A lysine on a β-strand, with an arginine next to it, marks the binding site on the target, a HigB family toxin from a type II toxin-antitoxin system of Truepera. The binder is an antibody Fv. All structures and effects on binding come from computed models of the complex, not from measurement.

Target: MNVVAPRTLRAFWEKHPHAETPLRDWLKLMQGSSFTNFSKLREVFPSADYVAAQELSIFNIGGNKYRLVTFIRYTSQTVFIKRVMTHAEYTRWNAQRRP

Starting design: VH: QVQLQESGPGLVKPSETLSLTCTVSGGSVISAFSFPGWIRQPPGKGLEWIGSIYPNGVTFYNPSLKSRVTISVDTSKNQFSLKMNSMTAADTAVYYCARGDLYVSRSGSYSVQNIIGYWGQGTLVTVSS VL: QSALTQPPSVSGAPGQRVAISCTGSSADSEIDDDVHWYQQLPRTAPKLLIYGNSKRPSGVPDRFSGSQSGTSASLVITGLQPEDEADYFCQSSKGSFFNIVFGTGTKVTVL

The two are predicted to dock like this:
């Protein structure tokens, strides 16, 4: 699958050095894969979550230390990185999205 | 300098299809960091985003318009286009082509956003018999 | 068609300060992404004025400033000049991953 804006990953691990290896591993696996839908994606990423209202796919990175928020268009085999966060940042961000 | 110029008919009959082209000079029409799009403004009113095209032909459209809008890119001509079906008088507006640019926010968590750094001059499209 | 509310108009004399609010709906109690601002001079295309809540592109005077707090963003013009008479629009991606949402627009009048 084609990952757009991979610089977002680098900008994050420059501030969070322990995120580099798990994010590089995620990126390599995504670039080498051709998932047809979210169910197929979950076979490789069993902890991935789908937020249907905004069509977001959320990955646990580095043993739940980090959250990677993406949008995936399967018909175009394209992955957009929306946000990269620590677990604490994700909890706060997710609470802000709900009134 | 990156410049955008709209071209196409200024008059469209009701129920017909609007077809506009934007020619980009001084830069690439699309890249991993640049996102062509269309915005319209009815006379005396606000801006309405129509849609944008992203790498690998991935399009995002305003939900209120998406059933009748198609945006495409021709990289060989450094152009992108808008087609809008079933035009009505309510679609009379100035149509802007625009190039969005990737912005990485650092004001909290890292996030990727689309900022519209380049606008065409606009072209008035009137829907009339 | 817009989820961002702005006052329809504000006015001030030359040299004065004006402020323009950009507010999300009650269904969006927080602004999801940064707020960006565009200036549209009469009979011209909009241009980027402020991005990332508070950053100015090259060539934009420092009398233009922006901020964001909670559900609201603000554009402030100090030292108001006659050439600042224009329409001003905020922009964000509220409730949407890549969708663009504009504010309702504010006409600034210089008295």
């Amino acid at each position: 699958m084609n990952v757009v804006a991979p610089r977002t990953l680098r900008a994050f691990w420059e501030k969070h050095p322990h995120a580099e290896t798990p994010l590089r591993d995620w990126l390599k696996l995504m670039q080498g894969s051709s998932f047809t839908n979210f169910s197929k994606l979950r076979e490789v990423f069993p902890s991935a979550d789908y937020v249907a209202a905004q069509e977001l796919s959320i990955f646990n990175i580095g043993g739940n230390k980090y959250r990677l928020v993406t949008f995936i268009r399967y018909t175009s085999q394209t992955v957009f990185i929306k946000r990269v966060m620590t677990h604490a940042e994700y909890t706060r961000w997710n609470a802000q999205r709900r009134p | 300098q990156v410049q955008l110029q709209e071209s196409g008919p200024g008059l469209v009959k009701p129920s017909e299809t609007l077809s506009l082209t934007c020619t980009v000079s001084g830069g690439s029409v699309i890249s991993a960091f640049s996102f062509p799009g269309w915005i319209r403004q009815p006379p005396g009113k606000g801006l309405e985003w129509i849609g944008s095209i992203y790498p690998n032909g991935v399009t995002f459209y305003n939900p209120s318009l998406k059933s009748r809008v198609t945006i495409s890119v021709d990289t060989s001509k450094n152009q992108f286009s808008l087609k809008m079906n079933s035009m009505t008088a309510a679609d009379t507006a100035v149509y802007y082509c625009a190039r969005g640019d990737l912005y990485v926010s650092r004001s909290g968590s890292y996030s990727v956003q689309n900022i519209i750094g380049y606008w065409g001059q606009g072209t008035l499209v009137t829907v009339s018999s | 068609q817009s989820a961002l509310t702005q006052p329809p108009s504000v006015s001030g004399a030359p040299g004065q300060r004006v402020a323009i609010s950009c507010t999300g709906s009650s269904a969006d109690s927080e602004i999801d992404d940064d707020v960006h601002w565009y200036q549209q001079l009469p009979r011209t295309a909009p241009k980027l004025l402020i991005y990332g809540n508070s950053k100015r592109p090259s060539g934009v005077p420092d009398r233009f400033s922006g901020s964001q707090s909670g559900t609201s963003a603000s554009l402030v013009i100090t030292g108001l000049q006659p050439e600042d008479e224009a329409d001003y629009f905020c922009q964000s991606s509220k409730g949407s991953f890549f969708n663009i949402v504009f504010g309702t627009g504010t006409k600034v009048t210089v008295l």

Numbering is sequential along each chain. Binder residues are labelled VH or VL, and unlabelled residues belong to the target.

## Variant 1

VH Val58Pro + Phe60Glu + Ser109Ala changes two loops. In CDR-H2, VH Val58 rests on Arg73, Thr78 and Phe80, and VH Phe60 on Phe71. In CDR-H3, VH Ser109 hydrogen-bonds to Arg83 and touches Met85.

Should these mutations be adopted, the target is predicted to be held much more weakly. No reliable pose emerges, but a proline in the loop and a charge beside Phe71 plausibly suit this aromatic patch poorly.

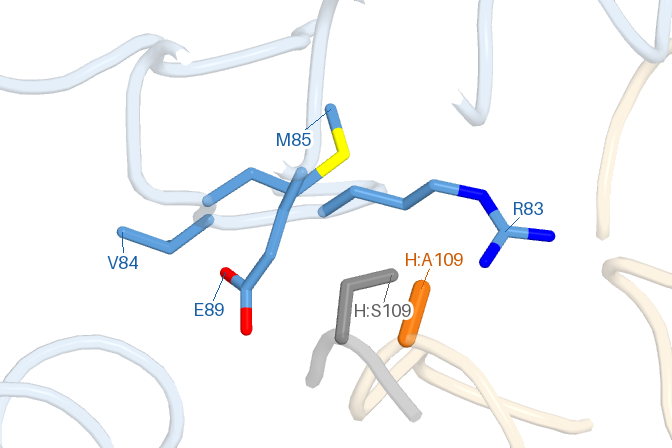
VH Ser109Ala is overlaid on the earlier pose near Arg83, Met85 and Glu89, with the old side chain gray, the new one orange and target residues blue. Each close-up shows one of several predicted models, with close polar atoms joined by dashes; the description keeps to bonds found in a majority of the models.

## Variant 2

VH Asn56Tyr + Phe60Tyr + Ser109His alters the Phe71 and Arg83 contacts again, along with the hydrogen bond from VH Asn56 to Thr78.

The variant is predicted to bind far less avidly than the running best. Its placement is uncertain; three larger side chains may crowd the interface.

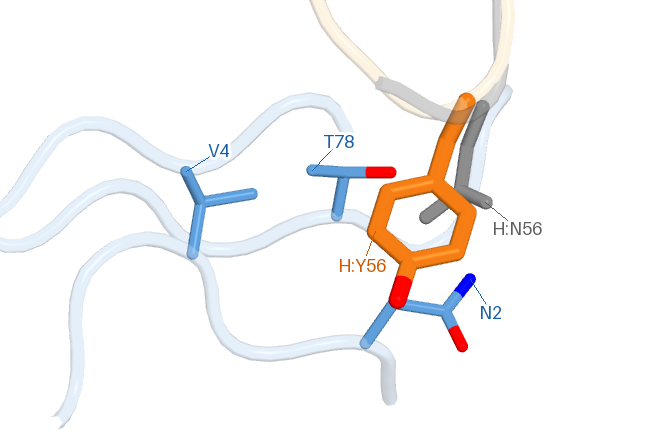
VH Asn56Tyr is shown with Asn2, Val4 and Thr78.

## Variant 3

VH Phe60Trp + VL Phe98Asn replaces the rings that lie against Phe71 and Phe80, respectively.

Carrying this pair, the modelled complex appears less stable than the running best. The model settles on no dependable pose. Tryptophan may be too large, or asparagine too small and polar to cover Phe80.

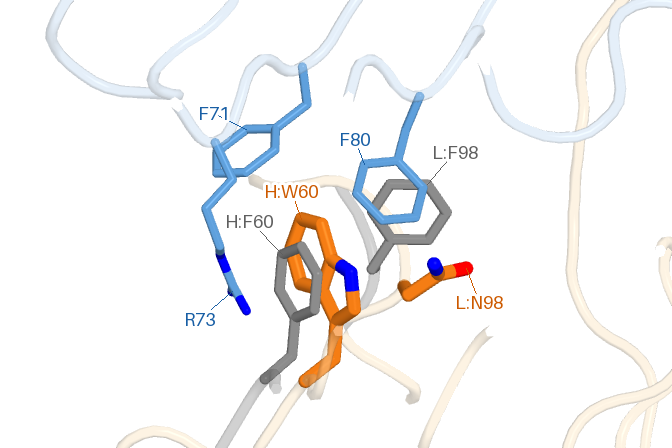
VH Phe60Trp + VL Phe98Asn is shown with Phe71, Arg73 and Phe80.

## Variant 4

VH Ser111Leu + Val112Ile + VL Phe97Ile acts on the centre of the site. VH Ser111 lies against Arg83, VH Val112 touches Thr8 and pairs with the Lys82 backbone, and VL Phe97 contacts Phe71, Phe80 and Lys82.

Versus the running best, the variant is predicted to bind far worse. Its contacts cannot be assigned with confidence, though added bulk could disturb the backbone pairing, and isoleucine lacks a flat aromatic face.

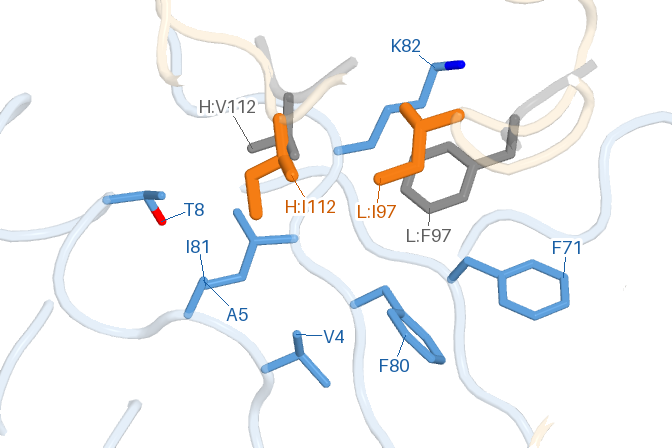
VH Val112Ile + VL Phe97Ile is shown with Thr8, Phe71, Phe80 and Lys82.

## Variant 5

VH Ala32Asp + Ser109Gly changes a CDR-H1 alanine that grazes Val4 and the serine that contacts Arg83 and Met85.

With both adopted, the target is expected to be held more tightly, and this becomes the running best. VH Asp32 only brushes Val4 and Ala5. VH Gly109 gives up the serine's contacts and hydrogen-bonds to Glu89 through its backbone. Glycine may let the loop settle against the target, although neither mutation is tested alone.

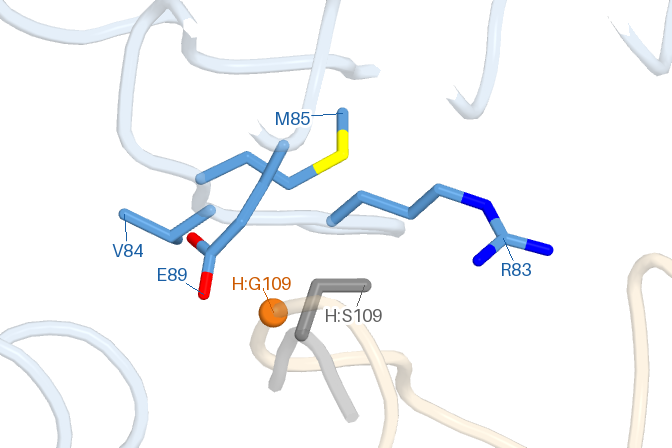
VH Ser109Gly is shown with Arg83, Val84, Met85 and Glu89.

## Variant 6

VH Asp32Glu + Val104Ile lengthens two side chains. The aspartate skims Val4 and Ala5, and the valine has no steady contact.

This variant is predicted to bind more avidly than the running best and replaces it. VH Glu32 packs against Ala5, VH Ile104 just reaches Thr8, and the VH Thr59 backbone gains a hydrogen bond to Arg73. The extra carbons probably improve reach toward the target's N-terminal segment.

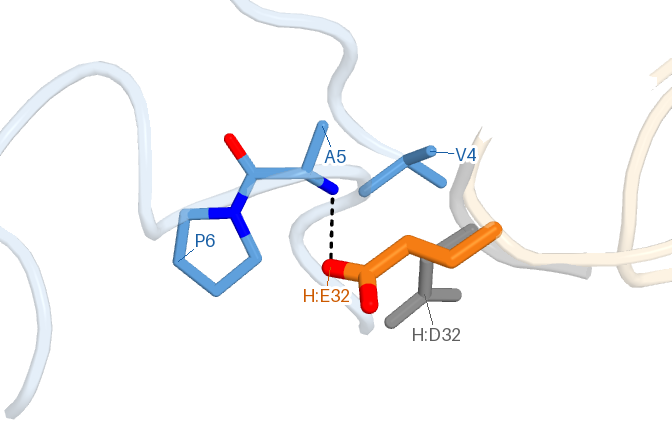
VH Asp32Glu is shown with Val4, Ala5 and Pro6.

## Variant 7

VH Glu32Gly + Arg106Glu + VL Asp33Tyr alters three charges. VH Glu32 sits on Ala5, VH Arg106 grazes Lys15, and VL Asp33 forms salt bridges with Lys82 and Arg83.

With these changes, the computed complex appears much less stable than the running best. The pose shifts: VL Tyr33 lies on Gly62 and Gly63, hydrogen-bonding to the latter's backbone, VH Gly32 brushes Glu43, and VH Glu106 has no steady partner. Losing the carboxylate that faces the basic pair may remove an anchor.

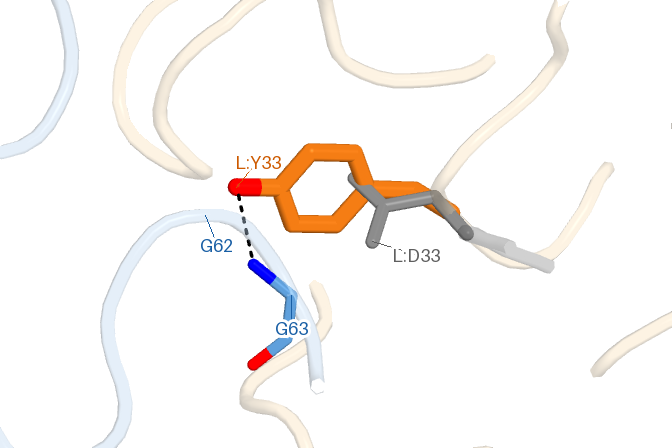
VL Asp33Tyr is shown with Gly62 and Gly63, with the old binder overlaid on the new pose.

## Variant 8

VH Val112Asn + VL Glu30Ile + Ser96Asp changes the valine beside Thr8 and Lys82, a glutamate with no steady contact, and a serine that grazes Gln54.

Against the running best, the variant is predicted to bind better, and all three mutations are carried forward. VH Asn112 keeps the Thr8 packing and Lys82 backbone pairing, and adds hydrogen bonds to Thr8 and the Ile81 backbone. VL Asp96 forms a salt bridge with Lys82, while VL Ile30 only brushes Gln96. VH Ile104 now packs against Arg7, and VH Tyr110 against Lys15. The amide and carboxylate plausibly help by satisfying polar groups at the centre of the site.

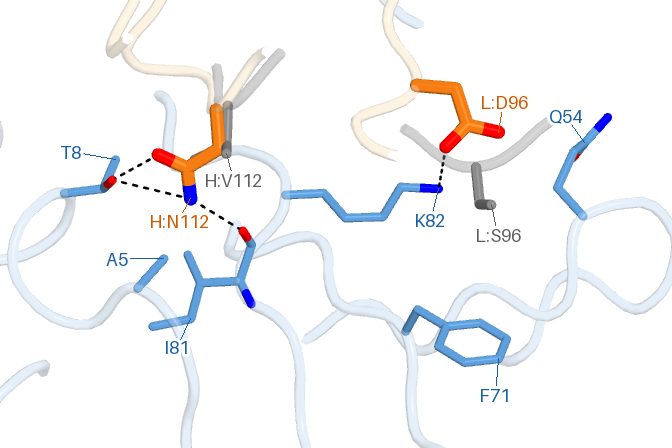
VH Val112Asn + VL Ser96Asp is shown with Thr8, Gln54, Ile81 and Lys82.

## Variant 9

VL Asp32Leu + Lys94Gly replaces an aspartate in light contact with Arg83 and Arg97, and a lysine with no steady contact.

Should the pair be adopted, the target is expected to be held about equally tightly, so the running best stays. VL Leu32 packs against Gln96 and Arg97, and its backbone hydrogen-bonds to Arg83; VL Gly94 finds no partner. The new packing may merely offset the lost charge.

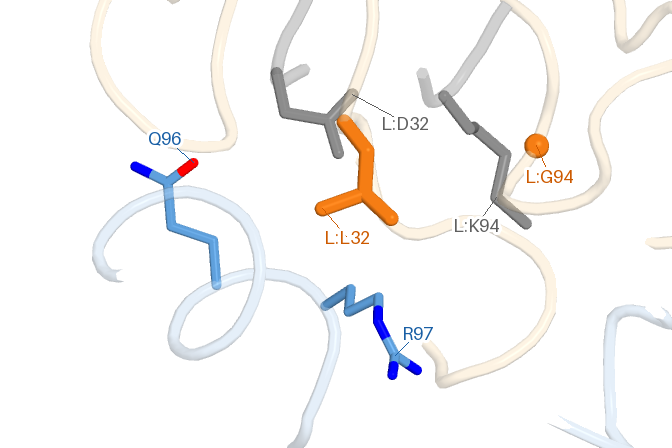
VL Asp32Leu + Lys94Gly is shown with Gln96 and Arg97.

## Variant 10

In VH Glu32Asp + Pro55Asp + Thr59Ile, the old glutamate grazes Pro6, the proline rests on Val4, and the threonine skims Arg73.

The variant is expected to bind far less avidly than the running best, and no trustworthy pose results. VH Asp32 is tolerated in variant 5, so suspicion falls more on the other two mutations, especially the one putting a charge beside nonpolar Val4.

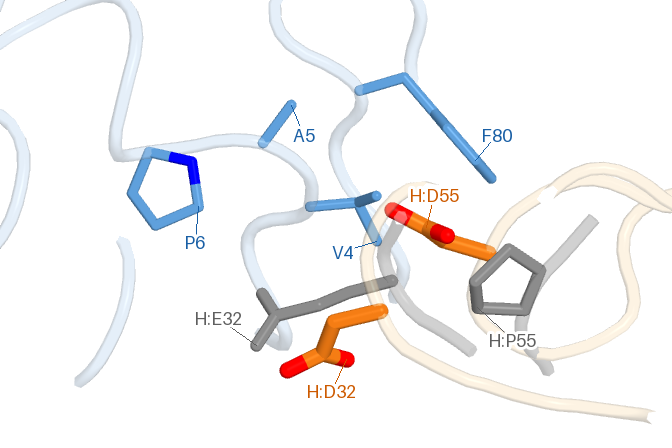
VH Pro55Asp + Glu32Asp is overlaid on the earlier pose near Val4, Ala5, Pro6 and Phe80.

## Variant 11

VH Tyr103Ile + VL Asp32Leu changes a tyrosine without steady target contact and the aspartate near Arg83 and Arg97.

Carrying both, the predicted complex appears less stable than the running best. VH Ile103 grazes Arg7, and VL Leu32 has no steady contact this time. VL Ile31 gains Gln54 and VL Asp33 hydrogen-bonds to Trp93, but VH Pro55 loses Val4, and VH Ile104 and VH Asn112 stop packing against Thr8. Since the leucine is tolerated in variant 9, the tyrosine may support the shape of CDR-H3.

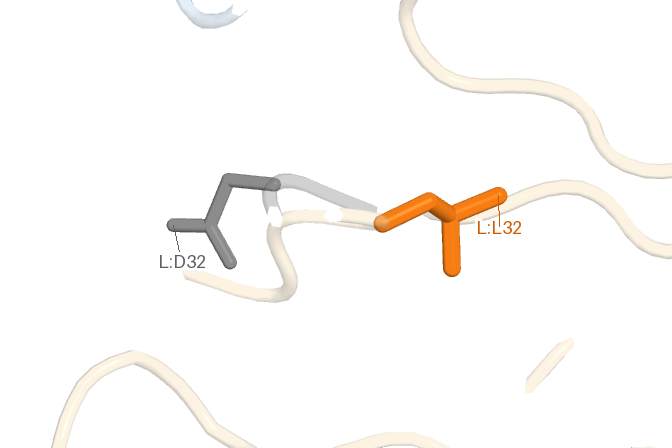
VL Asp32Leu is shown with the old binder overlaid on the new pose and no target residue close enough to draw.

## Variant 12

VH Gly109Trp + Tyr110Trp + Ser111Trp alters three consecutive positions. The glycine skims Val84, Met85 and Glu89, and the serine lies against Arg83. The tyrosine packs against Ala11, Phe12 and Lys15 and pairs with the Val84 backbone.

Versus the running best, the predicted binding is far worse. VH Trp109 reaches Glu89 and Trp93, and VH Trp111 meets Lys82, but VH Trp110 loses both the helix contacts and the backbone pairing. VH Asn112 also loses its Thr8 packing. Three indoles together probably force the loop out of position.

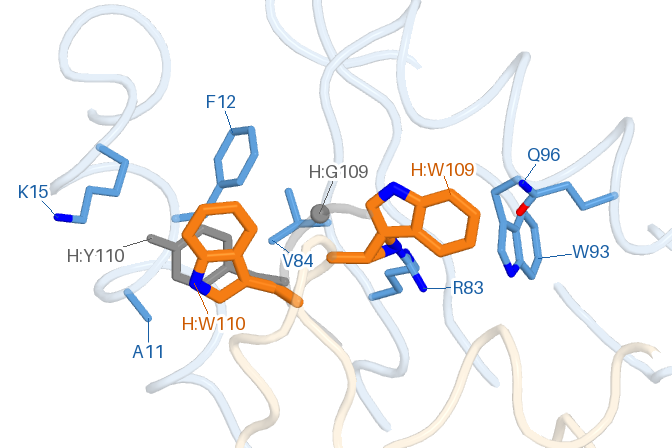
VH Tyr110Trp + Gly109Trp is shown with Ala11, Phe12, Lys15, Val84 and Trp93.

## Variant 13

VH Gly109Ser + VL Asp96Ser restores two starting residues, replacing the glycine near Glu89 and the aspartate paired with Lys82.

With these reversions, the target is predicted to be held much more weakly. VH Ser109 regains Arg83 and Met85, and the VL Asp32 backbone hydrogen-bonds to Arg83. However, VL Ser96 only brushes Gln54, and VH Asn112 no longer packs against Thr8. The restored contacts apparently do not offset the loss of the salt bridge and the glycine, whose effects cannot be separated.

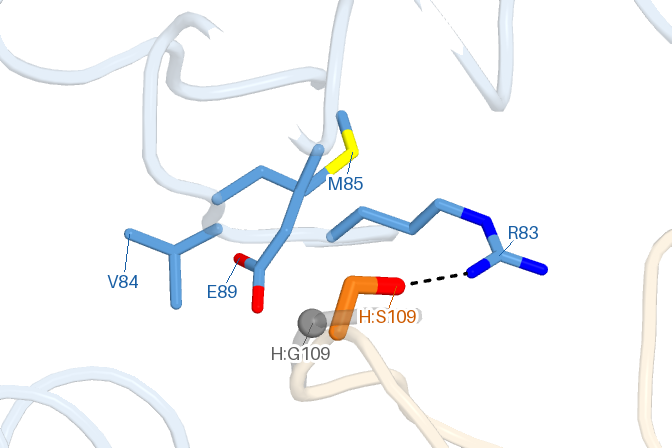
VH Gly109Ser is shown with Arg83, Val84, Met85 and Glu89.

## Variant 14

VH Tyr110Trp + Ser111Glu + VL Gly95Asn changes the tyrosine on Ala11, Phe12 and Lys15, the serine on Arg83, and a glycine with no steady contact.

This variant is predicted to bind less avidly than the running best. Yet VH Trp110 keeps the tyrosine's contacts, VH Glu111 forms salt bridges with Lys82 and Arg83, and VL Asn95 packs against Gln54. The contacts do not explain the result; a further carboxylate may compete with VL Asp33 and VL Asp96.

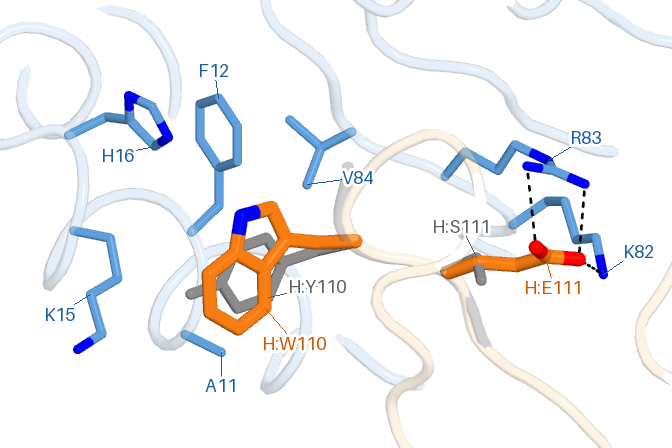
VH Tyr110Trp + Ser111Glu is shown with Ala11, Phe12, Lys15, Lys82 and Arg83.

## Variant 15

VH Pro55Ser + Gly108Pro + VL Gly95Asn replaces the proline on Val4 and two glycines. VH Gly108 skims Arg83, Met85 and Glu89, while VL Gly95 has no steady partner.

Carrying all three, the modelled complex appears much less stable than the running best. VH Pro108 meets Trp93 and hydrogen-bonds to Arg83 through its backbone, VL Asn95 meets Gln54, and VH Phe60 gains Phe80. However, VH Ser55 loses Val4 and VH Asn112 loses its Thr8 packing. Changed backbone preferences in three loops may outweigh the new contacts.

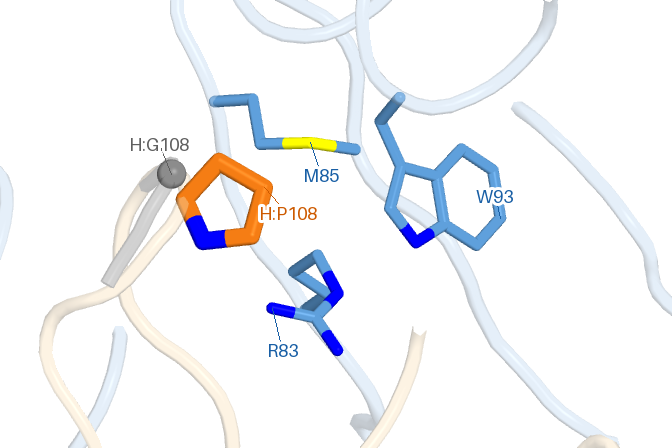
VH Gly108Pro is shown with Arg83, Met85 and Trp93.

## Overall best design

The best design is variant 8, which differs from the start by VH Ala32Glu + Val104Ile + Ser109Gly + Val112Asn + VL Glu30Ile + Ser96Asp. It is predicted to bind far better than the start, with a confidently modelled interface.

Final design: VH: QVQLQESGPGLVKPSETLSLTCTVSGGSVISEFSFPGWIRQPPGKGLEWIGSIYPNGVTFYNPSLKSRVTISVDTSKNQFSLKMNSMTAADTAVYYCARGDLYISRSGGYSNQNIIGYWGQGTLVTVSS VL: QSALTQPPSVSGAPGQRVAISCTGSSADSIIDDDVHWYQQLPRTAPKLLIYGNSKRPSGVPDRFSGSQSGTSASLVITGLQPEDEADYFCQSSKGDFFNIVFGTGTKVTVL

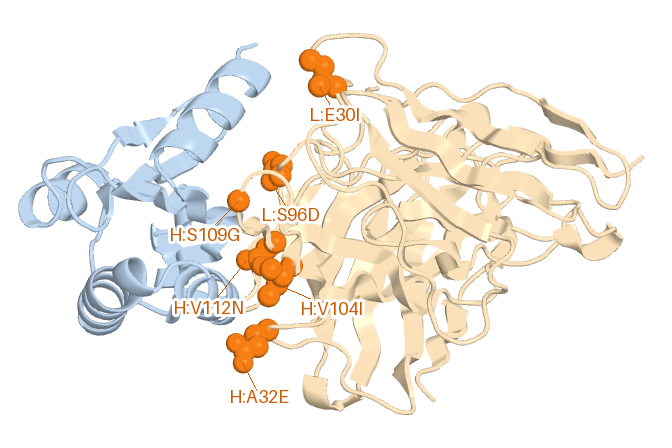
The whole complex is shown with the target pale blue, the binder pale orange and side chains that differ from the start as orange spheres.

## What the target wants

The predictions favor a CDR-H3 that pairs with the target backbone at Lys82 and Val84. Its preferred residues are a flexible VH Gly109, an aromatic VH Tyr110 against the helix, a small VH Ser111 and a hydrogen-bonding VH Asn112, with nonpolar VH Ile104 on Arg7 and Thr8. The basic pair is best met by carboxylates, VL Asp96 for Lys82 and VL Asp33 for Arg83.

The models also favor keeping Phe71 and Phe80 covered by VH Tyr54, VH Val58, VH Phe60 and VL Phe98. Alongside, VL Phe97 packs against Lys82, VH Pro55 rests on Val4 and VH Asn56 hydrogen-bonds to Thr78.

The predictions disfavor polar substitutions on the nonpolar patches, added bulk across VH positions 109 to 112, and loss of either carboxylate, though each is tested only in combination with other mutations. New contacts alone do not ensure better predicted binding, particularly when the packing of VH Asn112 against Thr8 is lost.